# Reading a nanobody interface on mannose-6-phosphate isomerase

The target is mannose-6-phosphate isomerase, and the sequence shown may be a single domain of it.

Target sequence: MKRNHLLTTGALCLALAAASCCRQAPAPQAKASAEPVSLKDHGAEPTVLNIESHTLANENFRTALWTGSNLQVTLMAIPAGGDVGLEQHHDIDQFLRVEEGTARVMMGDSEDNLDFVREVSDDYAILVPAGKWHNIVNTGDKPLKIYSIYAPAEHPHGTVHKTRQEAMEAEHHH

The binder is a nanobody of 114 residues.

Starting design: QVQLQESGGGLVQAGGSLRLSCAASGSIISNNIAGWYRQAPGKQREFVAISYKTSIDYAGSVKGRFTISRDNAKNTVYLQMNSLEPEDTAVYYCNVYYRSINYWGQGTQVTVSA

Predicted structure:
């Protein structure tokens, strides 16, 4: 019969000895003190929130977080292999910030020639001038977590698109 | 169907050099975004270099050491990696963005020993 105990015990003893010898310090803890998030459009009410926690907690393709008179904050989660979608905003400047993941930013003066190409990751800001064609493509293998500020608002108050397909269909029906 | 094949990976000592190649099926390199990405064990895939027309960009950690280039006649993109460091150890992936789809190769292992 197999003597797994003898061979396994020998290897286990070496592994346990190495583990005991090398590790007693606790691993760095993730930021466990993150507050609960509320993924709703807070409208034009005075609001203070942790933007990183809200951006990381969002799982929708787009969630409007705050919509006021002169700007709008949205959260986006872009799945691996996905993108925001090629678009242009004639009278809106847009700020985006990557909170987690890697992305390719493409911009240009025509939808057929996005010749400004840059790669971004955590903590990068992306500034899109009004009238510039642009897309943001997830180049990582995990969800890309970003927040965006439109000045002025681009989407209706309370907009939620669970998927890119929902977002594209909403644009088509407008 | 677009297919990408990386080559040129291997084991090298710190301070050494490698040249990665990515051969693409069809004539898709000359007019499309092409780049290199890498993934170390336990980490997310990260950007290394990208080329499109006159636009070239590098990750900060490789700038000055790595050079992306193209050979349109051979439908190939290259990554020249100089002054390699142990933290450059990863699987390196070729990427081409064609008709709004990212195509990825299977990857080539680069291992830099101290």
């Amino acid at each position: 019969m197999k003597r797994n105990h003898l061979l396994t015990t020998g290897a286990l003893c070496l592994a346990l000895a190495a583990a005991s010898c090398c590790r007693q310090a606790p691993a760095p803890q993730a930021k466990a003190s993150a507050e609960p998030v509320s993924l709703k459009d807070h409208g034009a009410e005075p609001t203070v929130l942790n933007i990183e926690s809200h951006t990381l907690a969002n799982e929708n393709f787009r969630t409007a977080l705050w919509t006021g008179s002169n700007l709008q904050v949205t959260l986006m989660a872009i799945p691996a292999g996905g993108d925001v979608g090629l678009e242009q905003h004639h009278d809106i400047d847009q700020f985006l910030r990557v909170e987690e993941g890697t992305a390719r930013v493409m911009m240009g003066d025509s939808e057929d020639n996005l010749d400004f190409v840059r790669e971004v990751s955590d903590d990068y800001a992306i500034l899109v001038p009004a009238g510039k064609w642009h897309n943001i493509v997830n180049t990582g293998d995990k969800p890309l977590k970003i927040y965006s500020i439109y000045a002025p608002a681009e989407h209706p108050h309370g907009t939620v698109h669970k998927t890119r397909q929902e977002a594209m269909e909403a644009e088509h029906h407008h | 169907q677009v297919q990408l094949q990386e080559s040129g990976g291997g084991l090298v000592q710190a301070g050494g050099s490698l040249r990665l190649s990515c051969a693409a099926s069809g004539s898709i390199i000359s007019n499309n975004i092409a780049g290199w990405y890498r993934q170390a064990p336990g980490k997310q895939r990260e950007f290394v270099a990208i080329s499109y027309k006159t636009s070239i960009d590098y990750a900060g950690s490789v700038k000055g050491r790595f050079t992306i280039s193209r050979d349109n006649a051979k439908n190939t993109v290259y990554l020249q990696m100089n002054s390699l460091e142990p933290e450059d150890t990863a699987v390196y992936y070729c990427n081409v963005y064609y008709r709004s789809i990212n195509y990825w190769g299977q990857g080539t292992q680069v291992t830099v020993s101290a």

The site spans target strands bearing R104, M106, V117, R118, E119, N135 and V137, along with loops that include L114, D115, T139 and D141. The nanobody meets it with its framework and all three CDR loops. Numbering runs sequentially along each chain and follows no antibody scheme.

Every structure and outcome here is a computed prediction, untested by experiment. Each candidate makes its mutations in the best design so far, called the current lead, and is compared with it.

## 1. S55->D

In the binder's CDR2, S55 hydrogen-bonds to target R118 and the backbone of target V117. Is the S55->D candidate predicted to be better, worse or a tie?

Result: Worse, and the starting design stays the lead. No reliable pose emerges. Aspartate might seem a natural partner for arginine, but it cannot donate a hydrogen bond as the serine hydroxyl can, which may matter beside the target's backbone.

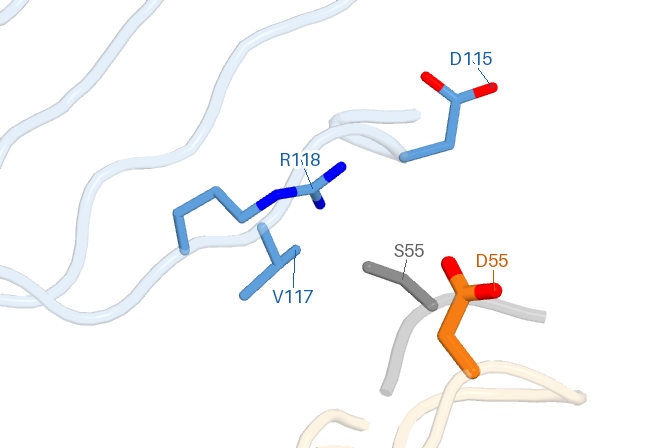
S55->D beside target D115, V117 and R118, with the old side chain gray, the new one orange and target residues blue, as in all the close-ups. Dashes in these pictures mark polar contacts in a single prediction; the discussion ignores those that don't recur across predictions.

## 2. Y97->E

Y97, in the binder's CDR3, rests against target M106 and V137. By your best estimate, does Y97->E strengthen, weaken or preserve binding?

Result: It weakens binding greatly, by this estimate, and is dropped. The complex cannot be modelled with confidence. A charged carboxylate is probably a poor substitute for a broad ring on two nonpolar side chains.

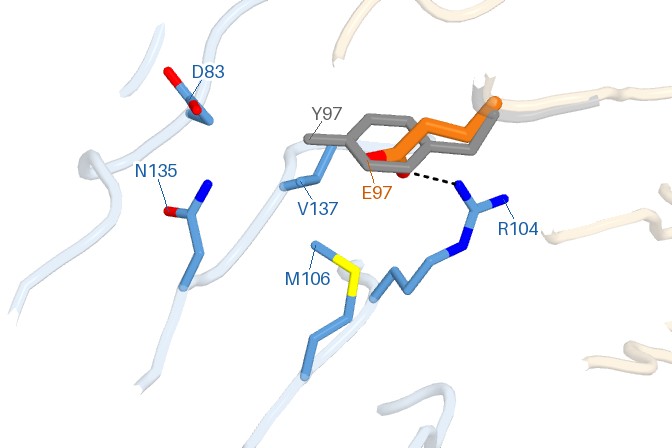
Y97->E with target R104, M106, N135 and V137.

## 3. D57->N

The binder's D57, in CDR2, lies against target R118. What affinity change is expected for D57->N?

Result: A predicted decrease, so the lead stands. The binding pose is uncertain. Asparagine keeps the shape of aspartate and loses its charge, but this alone does not show that the position requires a charge.

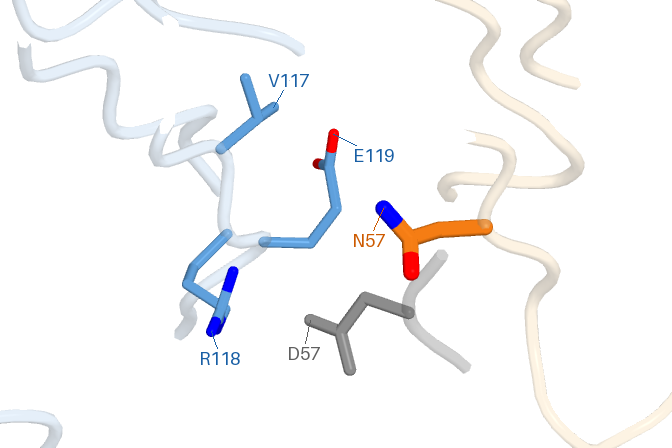
D57->N beside target V117, R118 and E119.

## 4. D57->L

The same binder aspartate, next to target R118, now becomes leucine. Does the prediction make D57->L better, worse or a tie?

Result: A tie, and the current lead is kept. L57 only grazes target V117. Elsewhere, binder Y52 and Y97 gain hydrogen bonds to target N113 and N135, respectively, and binder R45 settles against target G140. The binder loses three links: Q44 to target K142, R45 to the target T139 backbone, and Y52 to target V117.

These shifts may cancel out. A negative charge at 57 appears dispensable, though the contacts do not explain why leucine fares better than asparagine.

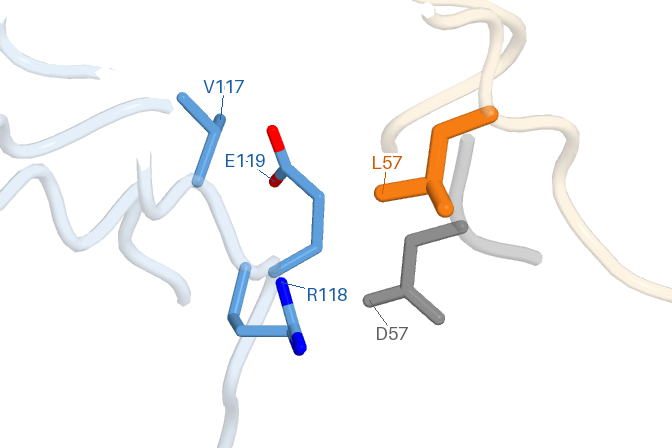
D57->L beside target V117, R118 and E119.

## 5. D57->W and Y97->H

Binder D57 touches target R118, while binder Y97 covers target M106 and V137. Would you estimate that D57->W with Y97->H strengthens, weakens or preserves binding?

Result: Predicted binding is much weaker, and neither mutation is kept. There is no dependable pose to inspect. Tryptophan may be too bulky and histidine too small and polar, but their effects cannot be separated.

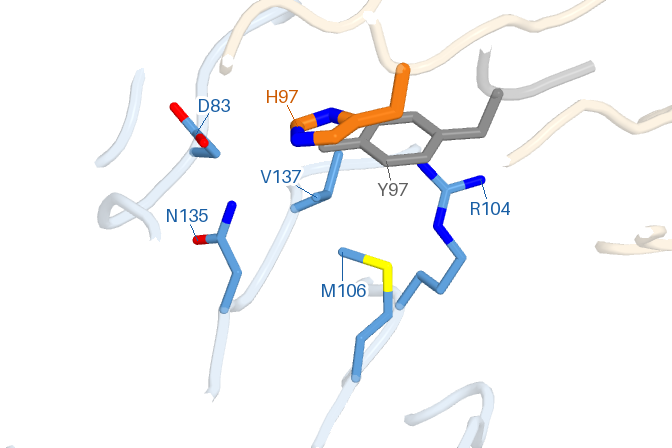
Y97->H with target R104, M106, N135 and V137.

## 6. N102->V

In the binder's CDR3, N102 hydrogen-bonds to target R104. What is the expected affinity change for N102->V?

Result: A large predicted decrease, leaving the lead unchanged. The model finds no convincing placement. Valine has no side-chain oxygen to accept a hydrogen bond, so the arginine probably loses a useful partner.

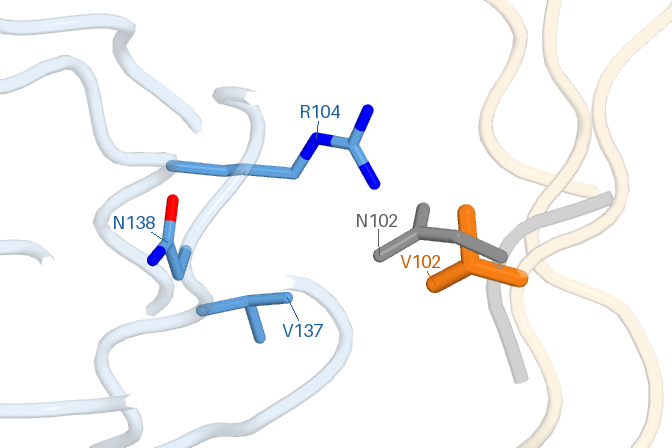
N102->V laid onto the earlier design's pose, near target R104, V137 and N138.

## 7. D57->Y

Here a tyrosine replaces binder D57 at its contact with target R118. Is D57->Y modelled as better, worse or a tie?

Result: Far worse, and it is discarded. Its pose is unresolved. Aromatic rings can stack on arginine, but since leucine is tolerated here, the larger, rigid ring may simply fit poorly.

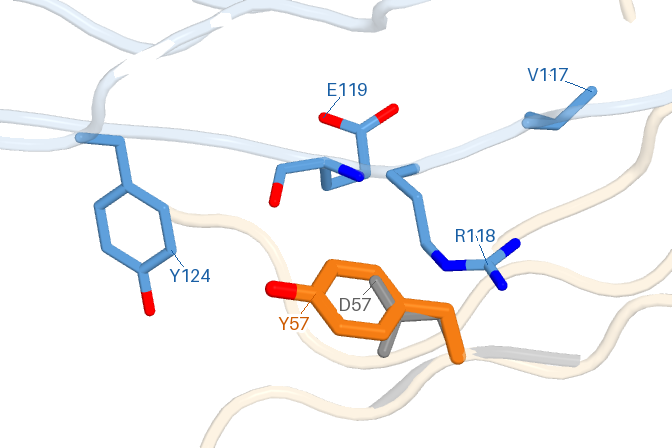
D57->Y laid onto the earlier design's pose, near target V117, R118, E119 and Y124.

## 8. Y97->D

This candidate puts aspartate in place of the binder ring that lies on target M106 and V137. Is Y97->D likely to strengthen, weaken or preserve binding?

Result: It weakens binding sharply in the prediction, so Y97 stays. No trustworthy pose is found. As with glutamate, the likely cost is trading nonpolar coverage for a charge that prefers water.

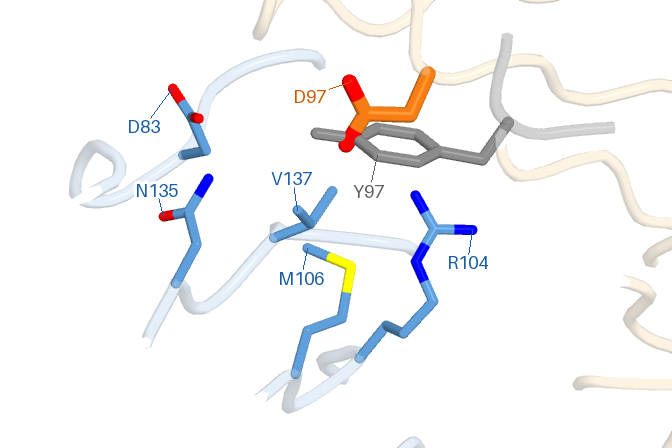
Y97->D with target D83, R104, M106 and V137.

## 9. D57->G

Glycine removes the side chain with which binder D57 meets target R118. What affinity change would you expect from D57->G?

Result: A steep predicted decrease, and the lead holds. The arrangement of the complex is unclear. Glycine may loosen the backbone as well as remove a contact. Taken together, the substitutions suggest that position 57 suits some medium-sized side chains, although asparagine shows that size is not enough.

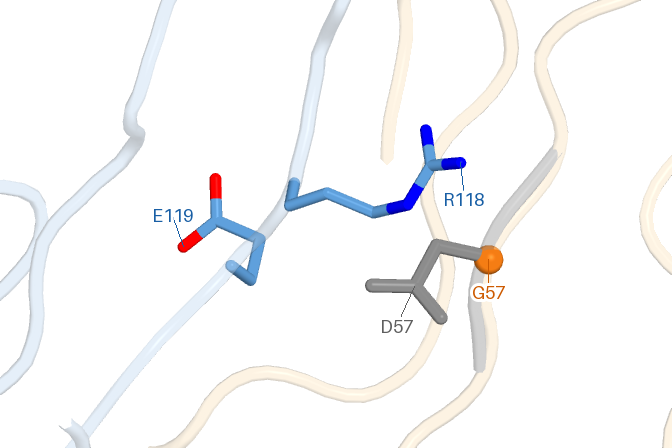
D57->G laid onto the earlier design's pose, near target R118 and E119.

## 10. S55->Q and Y97->L

Binder S55 bonds to target R118 and the target V117 backbone, and binder Y97 contacts target M106 and V137. Is S55->Q with Y97->L predicted to be better, worse or a tie?

Result: Far worse, and both are set aside. The candidate cannot be placed reliably. Glutamine may be too long for serine's bonds, while leucine is nonpolar but lacks tyrosine's flat face and hydroxyl. Either or both could be responsible.

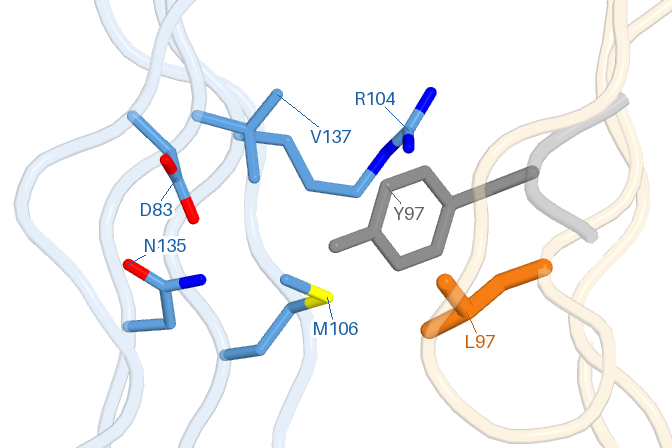
Y97->L with target R104, M106, N135 and V137.

## 11. Y52->W

In the binder's CDR2, Y52 lies along target L114, D115 and V117. By your estimate, does Y52->W strengthen, weaken or preserve binding?

Result: It strengthens binding, by this estimate, and becomes the current lead. W52 still touches target D115 and V117 and adds a hydrogen bond to the D115 backbone. That bond may be the benefit, since backbone groups are useful anchors for a well-placed polar atom.

Binder Y97 also gains a hydrogen bond to target N135, and binder N102 reaches target V137. In exchange, binder R45 and S55 lose their bonds to the target backbone, and binder I50 leaves target V117.

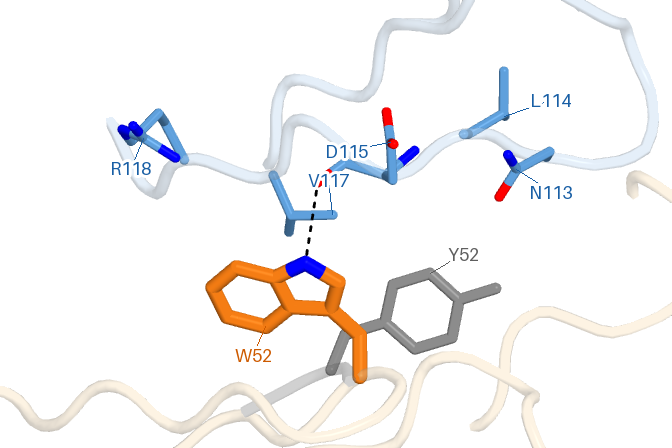
Y52->W beside target N113, L114, D115 and V117.

## 12. K53->M and N102->D

In the current lead, CDR2 residue K53 hydrogen-bonds to target N113. Binder N102 bonds to target R104 and touches target V137. What affinity change is expected for K53->M with N102->D?

Result: A large predicted decrease, so the pair is not adopted. No credible pose results. Methionine removes a charged, polar tip, while aspartate adds a charge that could in principle suit the arginine. This candidate cannot tell us what each does alone.

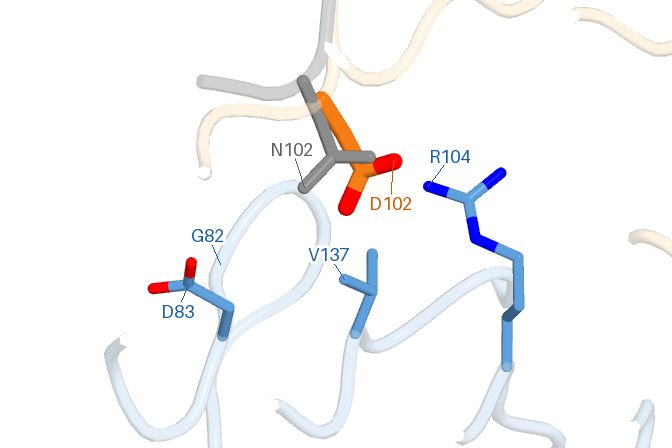
N102->D laid onto the earlier design's pose, near target D83, R104 and V137.

## 13. W52->H and K53->H

Binder W52 touches target D115 and V117 and bonds to the D115 backbone, while binder K53 bonds to target N113. Does W52->H with K53->H come out better, worse or tied in the prediction?

Result: Far worse, and the lead keeps W52 and K53. The model does not settle on a pose. Histidine may misplace the hydrogen-bonding group at 52, or lack lysine's reach and steady positive charge at 53. Neither explanation is isolated.

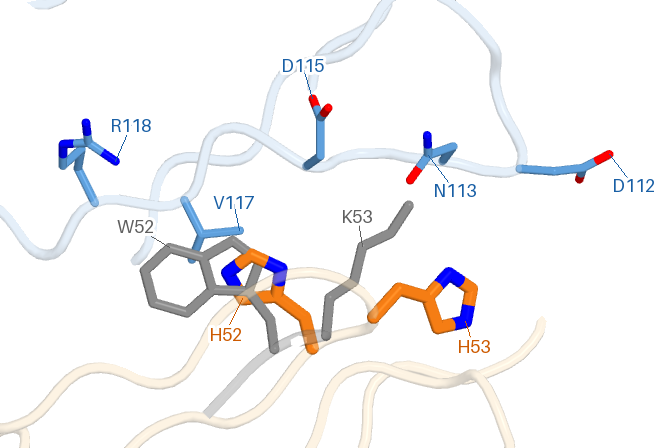
W52->H and K53->H near target D112, N113, D115 and V117.

## 14. I33->W and Y97->H

In the binder's CDR1, I33 sits against target R104 and M106. Binder Y97 now contacts target M106, L114 and V137 and bonds to target N135. Would you expect I33->W with Y97->H to strengthen, weaken or preserve binding?

Result: Computed binding weakens greatly, and both mutations are dropped. The pose is too uncertain to read. Both alter the cover over target M106, perhaps crowding one side and exposing the other. Y97->H appears in two poor candidates, but never on its own.

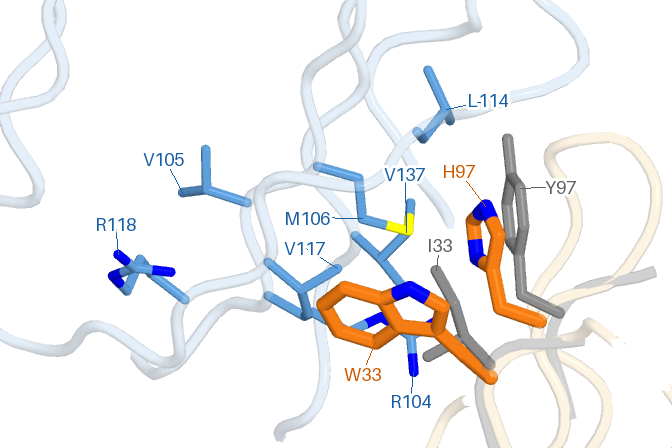
I33->W and Y97->H laid onto the earlier design's pose, near target R104, M106, L114, V117 and V137.

## 15. I50->V and N102->D

Binder I50, in CDR2, leans on target R104. Binder N102 hydrogen-bonds to that arginine and touches target V137. What is the expected affinity change for I50->V with N102->D?

Result: A predicted increase, and both mutations enter the current lead. D102 forms a salt bridge with target R104, and the shorter V50 rests on target V117. Binder R45 and S55 regain their bonds to the target backbone, and binder W52 moves its backbone bond from target D115 to L114. Binder Y37 loses touch with target T139, and binder Q39 loses its bond to target D141.

Charge pairing is a plausible benefit, but neither mutation can take sole credit. The result casts suspicion on K53->M in candidate 12, although D102 might instead depend on V50.

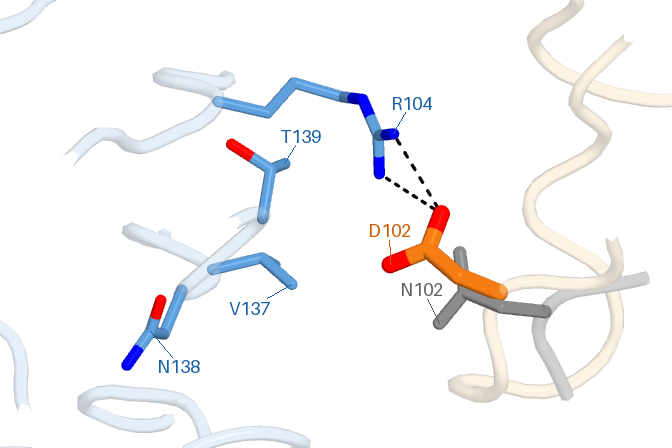
N102->D near target R104, V137 and T139, with the old binder laid onto the new pose.

## 16. W52->S

Binder W52 now lies on target V117 and bonds to the backbone of target L114. Is W52->S predicted to be better, worse or a tie?

Result: Better, making it the current lead. S52 touches target D115 and hydrogen-bonds to its backbone. Binder I33 gains contact with target L114 and gives up target R104. Binder Y37 returns to target T139, and binder Y97 re-forms its bond to target N135, while binder K53 loses its bond to target N113.

Tryptophan and serine differ greatly in size, yet both bond to this loop's backbone. That bond probably matters more than bulk, and serine may let neighboring residues settle more closely.

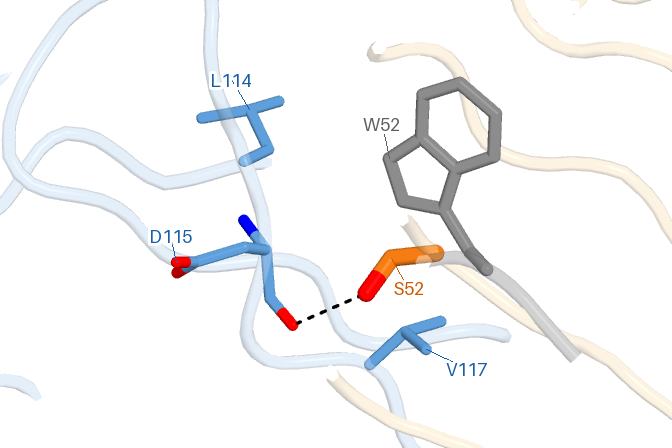
W52->S beside target L114, D115 and V117.

## What the target wants from a binder

The best design overall is candidate 16, which carries I50->V, Y52->S and N102->D relative to the start. It is predicted to be far better than the starting design, and its interface is modelled with confidence.

Final design: QVQLQESGGGLVQAGGSLRLSCAASGSIISNNIAGWYRQAPGKQREFVAVSSKTSIDYAGSVKGRFTISRDNAKNTVYLQMNSLEPEDTAVYYCNVYYRSIDYWGQGTQVTVSA

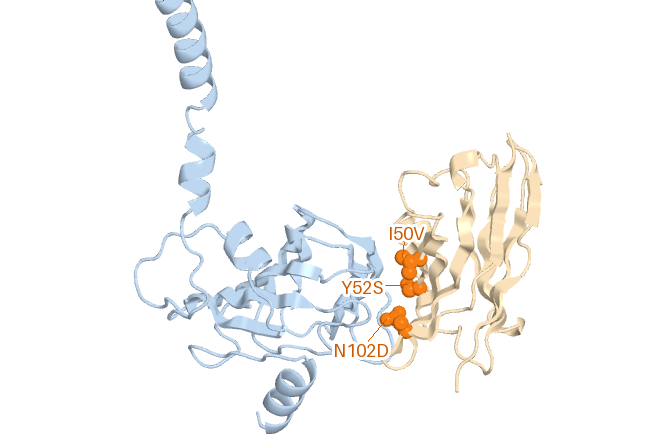
The whole final complex, with the target pale blue, the binder pale orange and the side chains that differ from the start as orange spheres.

The predictions favor oxygen-bearing partners for target R104, supplied by binder N95 and D102. They also favor tyrosine at binder 97, whose ring covers target M106, V137 and part of R104 while it bonds to target N135. Compact nonpolar residues at binder 33 and 50 complete the cover over target M106, L114 and V117.

In CDR2, the predictions favor serines at 52 and 55, which bond to the backbone of target D115 and V117, respectively. Binder S55 also bonds to target R118. Binder D57 lies against that arginine and bonds to the target E119 backbone, though leucine at 57 ties in the starting design. Framework residues Y37, Q44, R45 and F47 hold the patch formed by target E119, T139 and D141, and their alternatives are unexplored.

The predictions argue against acidic residues at binder 97, aspartate at 55, valine at 102, and glycine, tyrosine or asparagine at 57. Replacing binder I33 or K53 also calls for caution, though that evidence comes only from paired mutations.